Minibinder edits against a Chromatiaceae Uma2 family endonuclease

The target was a Uma2 family endonuclease from Chromatiaceae, possibly a single domain of it.

Target sequence: MRSKPPDRRCLTMPSGRSSMTVAAQTLPRMDPEAFLAFERDAECRHELVDGYLFAMTGASARHGEILANLLAAIHTHLRGGPCRVYGSNLKIRVEDDFFYPDLFVRCGQDQGDPYFKTDPLLIIEIHSPNTQRYDRGDKRLAYQRLDSLRDYVLIHQDAPLVEAFRRHDIGWYNQARIIRGPDGLLELPSIGLTIALADLYA

Starting binder sequence: RESLAELIKKLASISQMSPEEKKELAEQIADYINSPPNKEAFKELNKVYPGFFGSRSSAIPYLKWLVKKLKQ

Predicted complex (target, then binder):
Amino acid sequence: MRSKPPDRRCLTMPSGRSSMTVAAQTLPRMDPEAFLAFERDAECRHELVDGYLFAMTGASARHGEILANLLAAIHTHLRGGPCRVYGSNLKIRVEDDFFYPDLFVRCGQDQGDPYFKTDPLLIIEIHSPNTQRYDRGDKRLAYQRLDSLRDYVLIHQDAPLVEAFRRHDIGWYNQARIIRGPDGLLELPSIGLTIALADLYA
Amino acid sequence: RESLAELIKKLASISQMSPEEKKELAEQIADYINSPPNKEAFKELNKVYPGFFGSRSSAIPYLKWLVKKLKQ
């Protein structure tokens, strides 16, 4: 029972680019500079993909609970070191595309733009049913073009199920490592942290 | 006057438009932006471009960008 759809006041891509009409693909594309100016004054957050805007929808309470558990565990683990964790309100830029991952970690000196980063070490996305294919497909491939990225993690919000994609010396593993059930352990090698799924889903 | 949806459809041919045609289109779109809210115009727009524009308030920043772009 869904009482209300996500906020329809913003441009959306509900199930990846395949849901955008051919008619919409004929509209003028934004470049990064135009997008950053647009996004500064926008009523809601948007991602920019292939020059088109895609509005971010509101998240469920379950999404928020999982995100809070992740942020707490990762923040505590990173304290005192060179890395920082960020929640869902800071952009990652990949070439001319801009995304708002649910969580990312970045390390080292930060002399870049305060409103977007290009060098995450770790990205975590928390799926809704509507975003699963996009987060596993085109969005993952976009993030994997970032030279800095070592871990990309997809968390299912409705069951203890996590997909972890990892980068090794010569590229990305094709298949995710699948972690299932409350006794499962999510390893985040890039930051040296292991989180029990029971704690993630608490 | 032409509906907002009809105006936006003309953007598919923007590279073939003269500067005068672009200016006229920009003025027509700006009229919708500067007019009192028109729910029916945005409802029609969303039938043509499902999932793209959303509400008037979410669409207006993109439409303002289009007007500026058309005026060169």
């Amino acid at each position: 029972m869904r009482s209300k759809p996500p906020d329809r006041r913003c441009l959306t891509m509900p199930s990846g680019r395949s849901s955008m009409t051919v008619a919409a693909q004929t509209l003028p594309r934004m470049d990064p500079e135009a997008f950053l100016a647009f996004e500064r004054d926008a009523e809601c957050r948007h991602e920019l993909v292939d020059g088109y805007l895609f509005a971010m929808t509101g998240a469920s309470a379950r999404h928020g609970e999982i995100l809070a558990n992740l942020l707490a565990a990762i923040h505590t683990h990173l304290r005192g070191g060179p890395c920082r964790v960020y929640g869902s309100n800071l952009k990652i830029r990949v070439e001319d595309d801009f995304f708002y991952p649910d969580l990312f970690v970045r390390c080292g000196q930060d002399q870049g733009d305060p409103y977007f980063k290009t060098d995450p070490l770790l990205i975590i996305e928390i799926h809704s049913p509507n975003t699963q294919r996009y987060d596993r497909g085109d969005k993952r491939l976009a993030y994997q073009r970032l030279d800095s990225l070592r871990d990309y993690v997809l968390i299912h919000q409705d069951a203890p199920l996590v997909e972890a994609f990892r980068r090794h010396d010569i590229g990305w593993y094709n298949q995710a490592r699948i972690i299932r059930g409350p006794d499962g352990l999510l390893e985040l090698p890039s930051i040296g942290l292991t989180i029990a799924l029971a704690d993630l889903y608490a | 006057r032409e509906s907002l949806a009809e105006l936006i459809k003309k953007l598919a041919s923007i590279s073939q438009m003269s500067p005068e045609e672009k200016k006229e289109l920009a003025e027509q779109i700006a009229d919708y932006i500067n007019s009192p809210p028109n729910k029916e115009a945005f409802k029609e727009l969303n039938k043509v471009y499902p999932g793209f524009f959303g509400s008037r308030s979410s669409a207006i920043p993109y439409l303002k960008w289009l007007v500026k772009k058309l005026k060169q």

All structures and outcomes were computed rather than measured, and each ranking reflected how a structure prediction model judged that variant's interface.

Design 1 made the edits N46→D/F52→H/P61→M, in helix 3, the following loop and helix 4 of the binder. The starting binder had no reliable placement on the target, so the old residues had no contacts to compare. The design ranked far better and became the current lead. H52 lay against target F54 and hydrogen bonded to the strand backbone at target L53 and A55, while M61 packed against target F38, D41 and A42. D46 made no lasting contact. Replacing proline may have steadied helix 4 while supplying a hydrophobic contact, but no single edit could be credited.

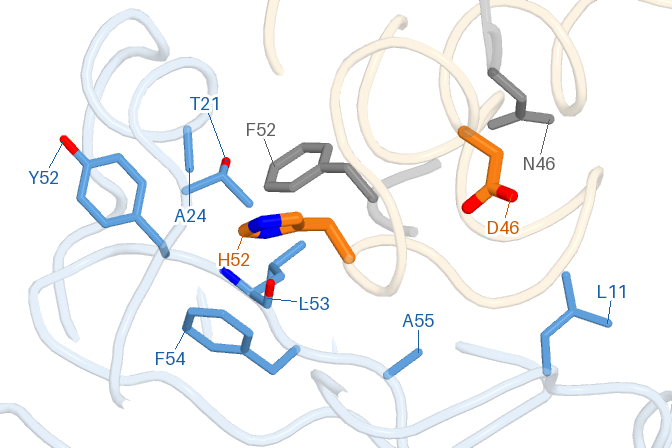
F52→H and N46→D with target L53, F54 and A55, showing old side chains in gray, new ones in orange and target residues in blue. Each close-up shows one of several predicted models, with close polar atoms joined by dashes; the text follows the consensus of the predictions, so the two can differ.

Design 2 tried G54→A/S58→D. In the binder loop, G54 had shared a backbone hydrogen bond with target L11, and S58 in helix 4 had hydrogen bonded to target H46. The pair ranked far worse than the current lead, and the binder could no longer be placed with confidence. A less flexible loop or the added charge may have been hard to accommodate in this particular sequence, though there were no contacts to confirm either idea.

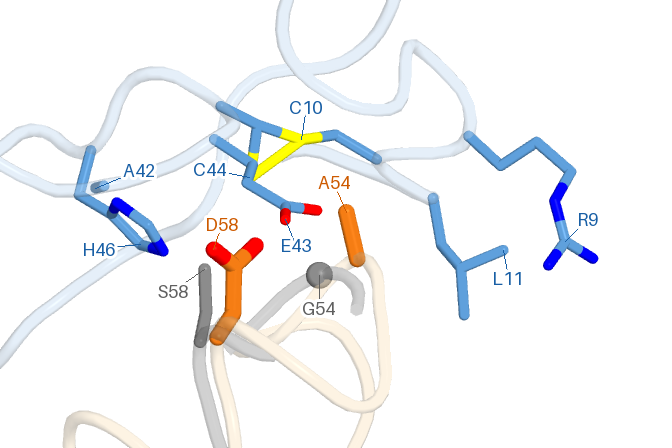
G54→A/S58→D laid onto the earlier pose, with target L11, E43, C44 and H46.

Design 3 combined G54→A/M61→K, changing the glycine that bonded to target L11 and the methionine that rested on target F38, D41 and A42. It ranked far worse, with no dependable binding arrangement predicted. Lysine could in principle pair with target D41, but its charged tip may have suited target F38 less well than methionine did. Its effect could not be separated from that of the alanine.

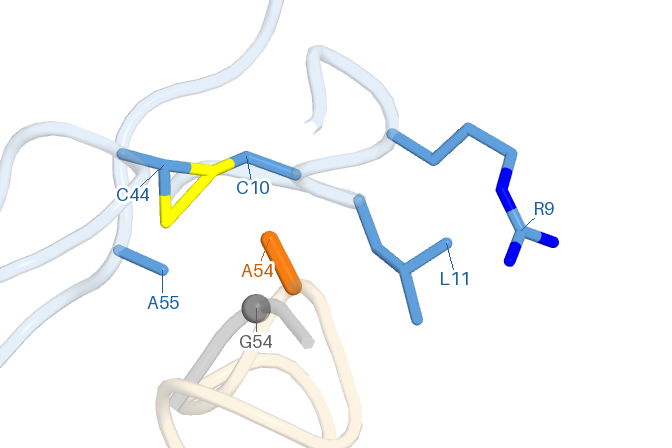
G54→A laid onto the earlier pose, with target C10, L11 and C44.

In design 4 the edits were A12→V/M61→W/Y62→L. Binder A12 in helix 1 had touched target T26, M61 had covered the patch around target F38, and Y62 had lain against target L27 and M30. The result ranked far worse and had no settled position on the target. Tryptophan may have been too bulky for the methionine's site, or leucine too small to replace the tyrosine ring. Valine also favors helices less than alanine does.

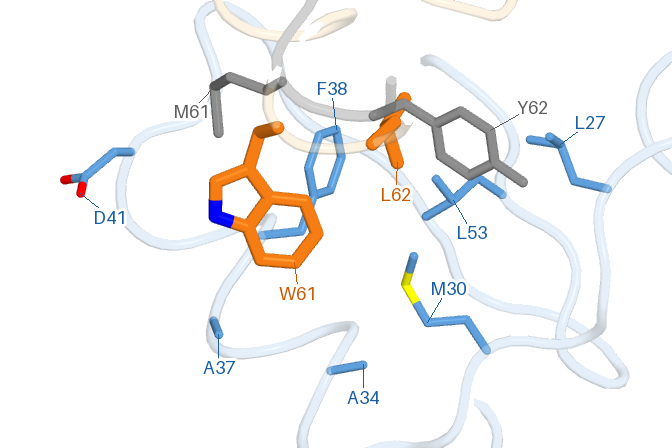
M61→W and Y62→L with target L27, M30, F38 and D41.

Design 5 introduced L11→F/Y49→F/Y62→R. Binder L11 had only grazed target T26, L27 and P28. The loop residue Y49 had packed against target A23, A24 and L27 and hydrogen bonded to target T26, and Y62 had contacted target L27 and M30. This set ranked far worse, and its placement was uncertain. Losing the Y49 hydroxyl and putting a charge against hydrophobic side chains were both plausible causes.

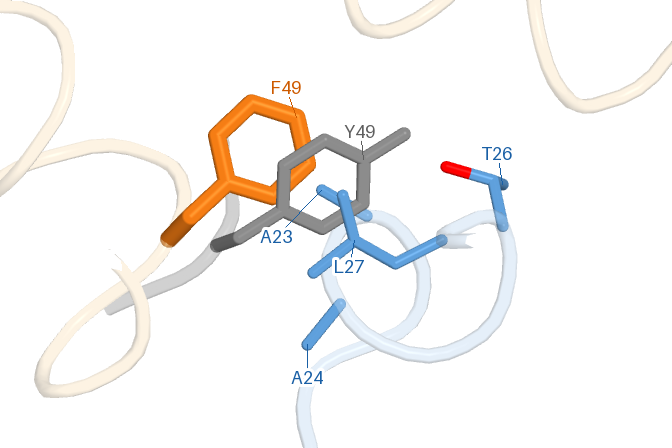
Y49→F with target A23, A24, T26 and L27.

Design 6 applied I14→R/G54→A/S58→D. I14 in helix 1 had made marginal contact with target P28, while G54 and S58 had bonded to target L11 and H46, respectively. It ranked better, and all three edits passed into the current lead.

R14 lay along target P28 and hydrogen bonded to the backbone of target T26, and A54 met target C44. D58 sat against target A42, E43 and H46 and bonded to the backbone of target E43 and C44, despite the nearby like charge. The hydrogen bond to target E43 from binder S57 gave way to one from S55, and Y62 reached target F38. Only I14→R distinguished this design from design 2, so the arginine made the difference in this background. It may have anchored the binder well enough for the other two residues to form their contacts.

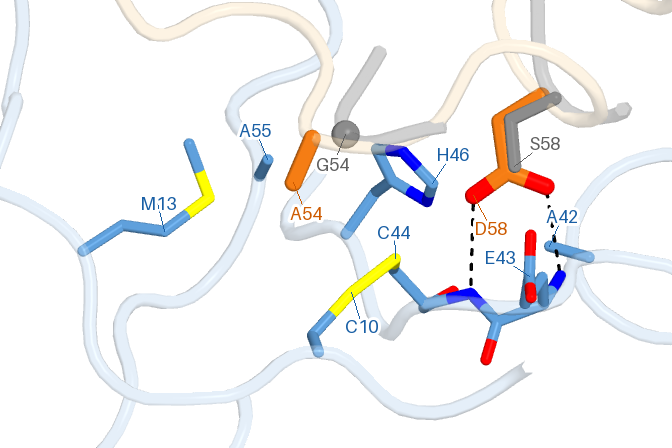
S58→D and G54→A with target A42, E43, C44 and H46.

Design 7 carried V48→Y/S57→H/W65→I. V48 in helix 3 had no regular partner, S57 had brushed target E43, and W65 in helix 4 had spread across target P28, R29, M30 and A34. Against the current lead it ranked far worse. No reliable complex emerged, perhaps because isoleucine could not cover the surface that the broad tryptophan ring had, although the other edits may have contributed.

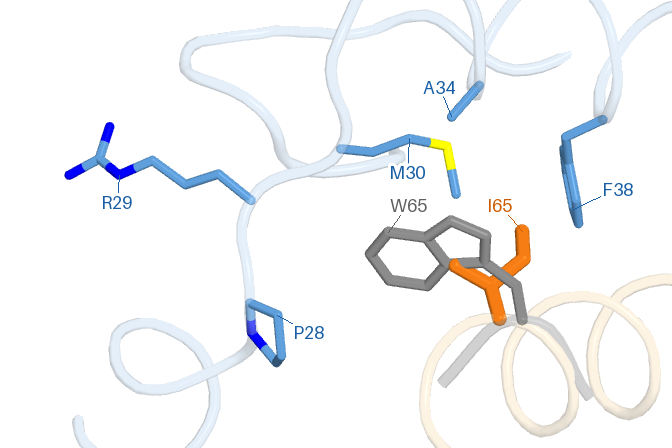
W65→I laid onto the earlier pose, with target P28, R29, M30 and A34.

Design 8 enlarged two binder side chains through Y49→W/L66→Y. Y49 had bonded to the backbone of target A23 and packed against target A23, A24 and L27, and L66 in helix 4 had touched target P28. The variant ranked far worse. Y66 stayed on target P28, but W49 kept only target L27, and W65 lost target R29. Gains by binder H52, S57 and Y62 did not compensate. The larger ring at position 49 probably fitted poorly beside the short target helix.

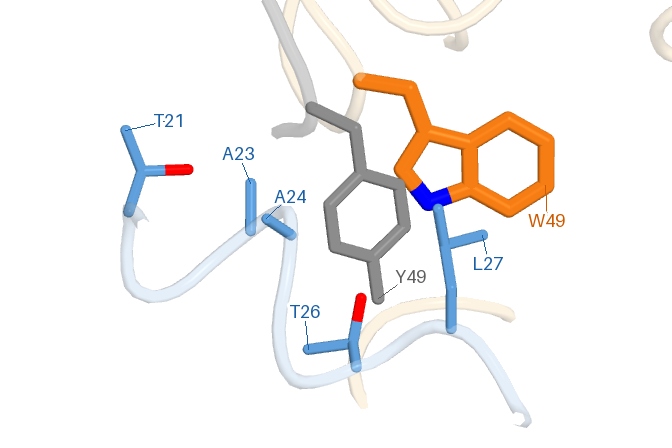
Y49→W with target A23, A24, T26 and L27.

Design 9 tested L11→Y/Y49→D/K69→R. Binder L11 had lightly touched target T26 and L27, Y49 had occupied its site at target A23, A24 and L27, and K69 in helix 4 had rested on target P28. It ranked worse. Y11 made no steady contact, D49 hydrogen bonded to target T26 and L27, and R69 bonded to the backbone of target R29. Despite other gains, R14 lost its hold on target T26 and P28, and Y62 left target L27. The new polar contacts apparently did not repay the loss of aromatic packing and the arginine anchor.

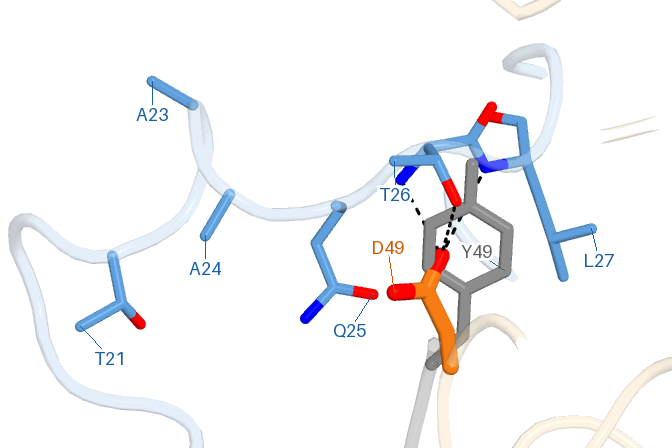
Y49→D with target Q25, T26 and L27.

Design 10 made the edits I8→L/L45→F, in helices 1 and 3, where neither old residue had consistently touched the target. It ranked better and took over as the current lead. L8 remained off the interface, but F45 reached target L27, and binder F53 gained packing against target F38 and H46. The phenylalanine at position 45 may have extended the hydrophobic surface around target L27, though either edit could also have adjusted the binder's core.

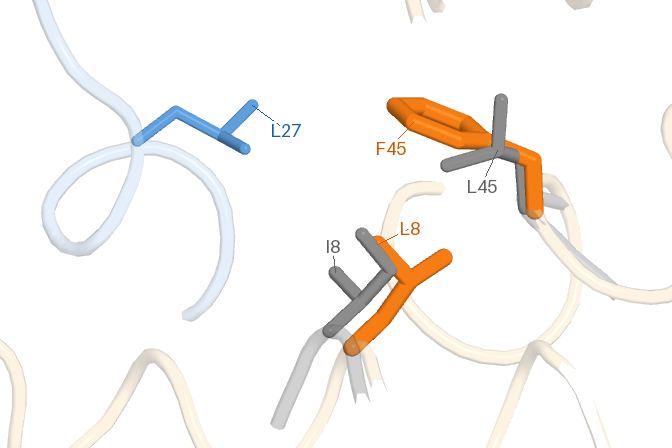
L45→F and I8→L with target L27.

Design 11 brought in L11→I/A12→I/F53→Y. Binder L11 and A12 had skimmed target T26, with the leucine also near target L27, and the loop residue F53 had packed against target F38, H46 and L53. The combination ranked far worse. I11 and I12 found target L27 and A23, respectively, but Y53 kept only target L53. R14 lost its contacts with target T26 and P28, and Y49 its bond to target T26. The branched residues may have displaced helix 1, or the added hydroxyl may have crowded the loop.

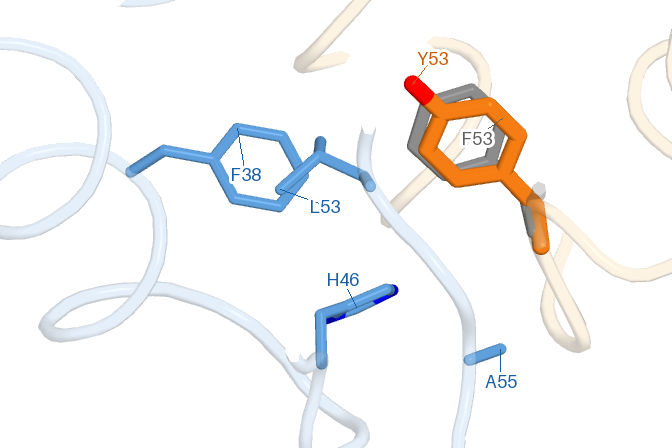
F53→Y with target F38, H46, L53 and A55.

Design 12 replaced two aspartates with D46→M/D58→T. Binder D46 had no stable contact, whereas D58 had nestled against target A42, E43 and H46 and bonded to the backbone of target E43 and C44. This ranked far worse. M46 scarcely reached target L11, and T58 touched target A42 and H46 without the backbone bonds. Some packing appeared elsewhere, but Y49 and H52 lost bonds to target T26 and A55. Threonine probably could not match the carboxylate as a partner for the target loop's backbone amides.

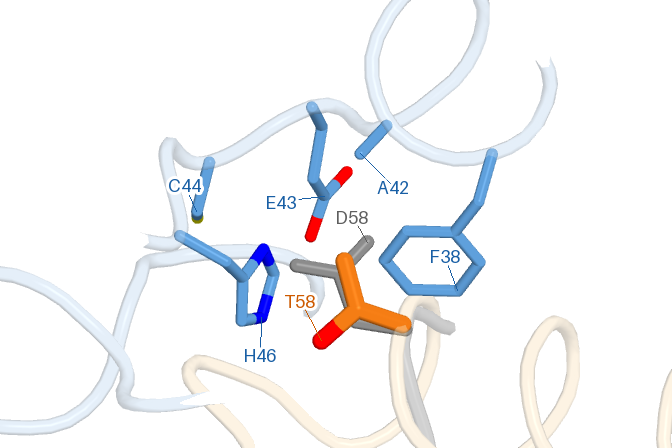
D58→T with target A42, E43, C44 and H46.

Design 13 used R14→H/M61→Q. R14 had bonded to the backbone of target T26 and lain on target P28, and M61 had contacted target F38, D41 and A42. It ranked far worse. Yet H14 kept the arginine's contacts, and Q61 lost target A42 while adding a bond to the backbone of target F38. The contacts did not explain so large a drop, although a preference for a flexible, nonpolar residue at position 61 would fit the earlier designs.

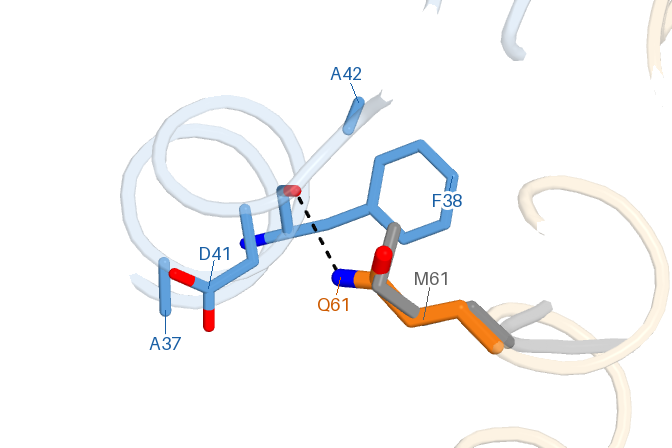
M61→Q with target F38, D41 and A42.

Design 14 paired N38→A/F53→I. Binder N38 in helix 3 had no persistent target contact, and F53 had sat against target F38, H46 and L53. The design ranked better and became the current lead. A38 stayed off the interface, and I53 only lightly touched target F38, H46, L53 and A55. Binder L11 and A54 gained packing on target T26 and C44, and the charge of D58 was no longer close to target E43. A smaller residue at position 53 may have let its neighbors settle, or alanine may have stabilized helix 3.

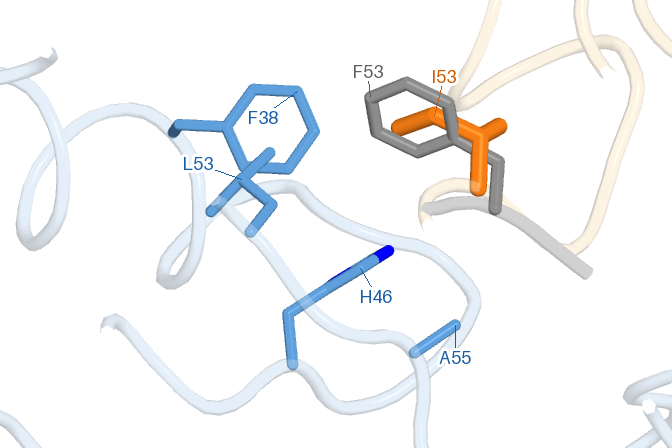
F53→I with target F38, H46, L53 and A55.

Design 15 tried R14→L/E44→Q. By then R14 was bonding to the backbone of target T26 and L27 as well as lying on target P28, while E44 in helix 3 had no steady partner. The edits ranked far worse. L14 retained the proline contact without the hydrogen bonds, and Q44 stayed clear of the target. This suggested that packing alone was insufficient at position 14, in keeping with the earlier isoleucine.

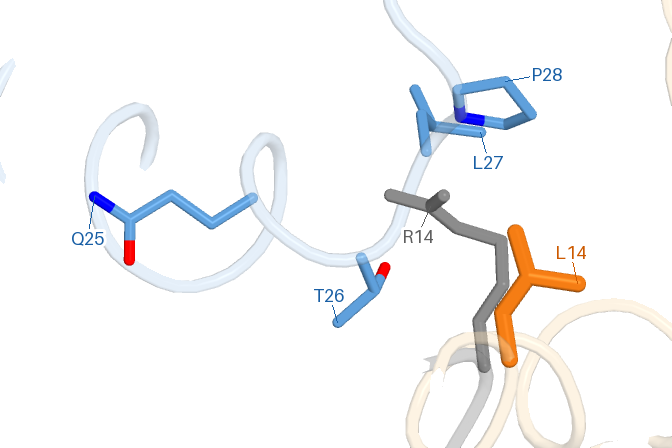
R14→L with target T26, L27 and P28.

Design 16 made the edits S55→N/K69→Q. S55 in the binder loop had hydrogen bonded to target E43, and K69 had leaned on target P28. It ranked about the same, and the current lead was kept. N55 and Q69 reproduced those contacts, which suggested that neither serine itself nor the lysine's charge was essential.

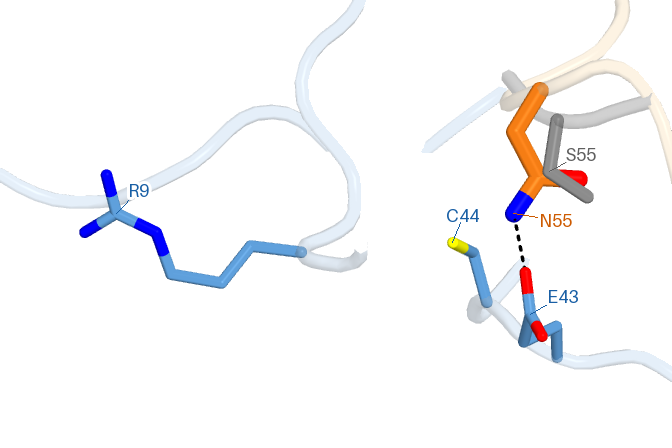
S55→N with target R9, E43 and C44.

The best overall was design 14, which ranked far better than the start and had a confidently predicted interface. It carried I8→L/I14→R/N38→A/L45→F/N46→D/F52→H/F53→I/G54→A/S58→D/P61→M.

Final binder sequence: RESLAELLKKLASRSQMSPEEKKELAEQIADYINSPPAKEAFKEFDKVYPGHIASRSDAIMYLKWLVKKLKQ

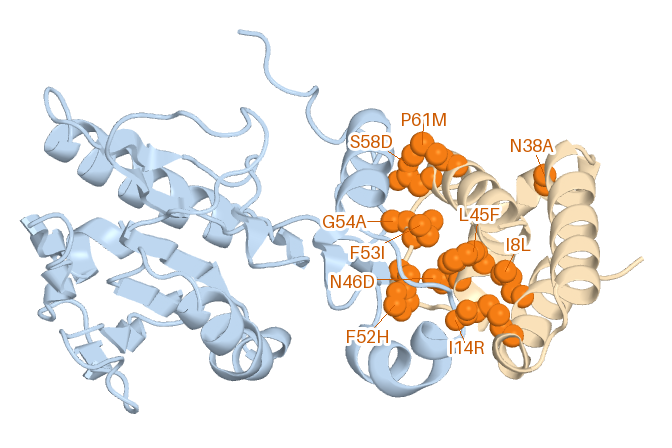
The final complex, with the target in pale blue, the binder in pale orange and side chains that differ from the start as orange spheres.

The predictions favored a binder that covered the target's hydrophobic residues and hydrogen bonded to its exposed backbone. Helix 4 supplied much of the packing, with flexible, nonpolar M61 on target F38, aromatic Y62 and W65 across target L27 to M30, and L66 on target P28. The favored backbone partners were a long hydrogen bond donor, R14, for target T26 and L27; binder G51 and H52 for the strand at target L53 to A55; and a carboxylate, D58, for target E43 and C44. D58 and A54 were favored only alongside R14. Position 49 suited tyrosine, which offered both a ring and a hydroxyl, while positions 55 and 69 tolerated polar amides.

The changes to avoid, mostly inferred from combined edits, were replacing R14, Y49 or D58, putting a charged, polar or bulky residue at position 61, removing the rings at positions 62 and 65, and enlarging positions 12 or 53.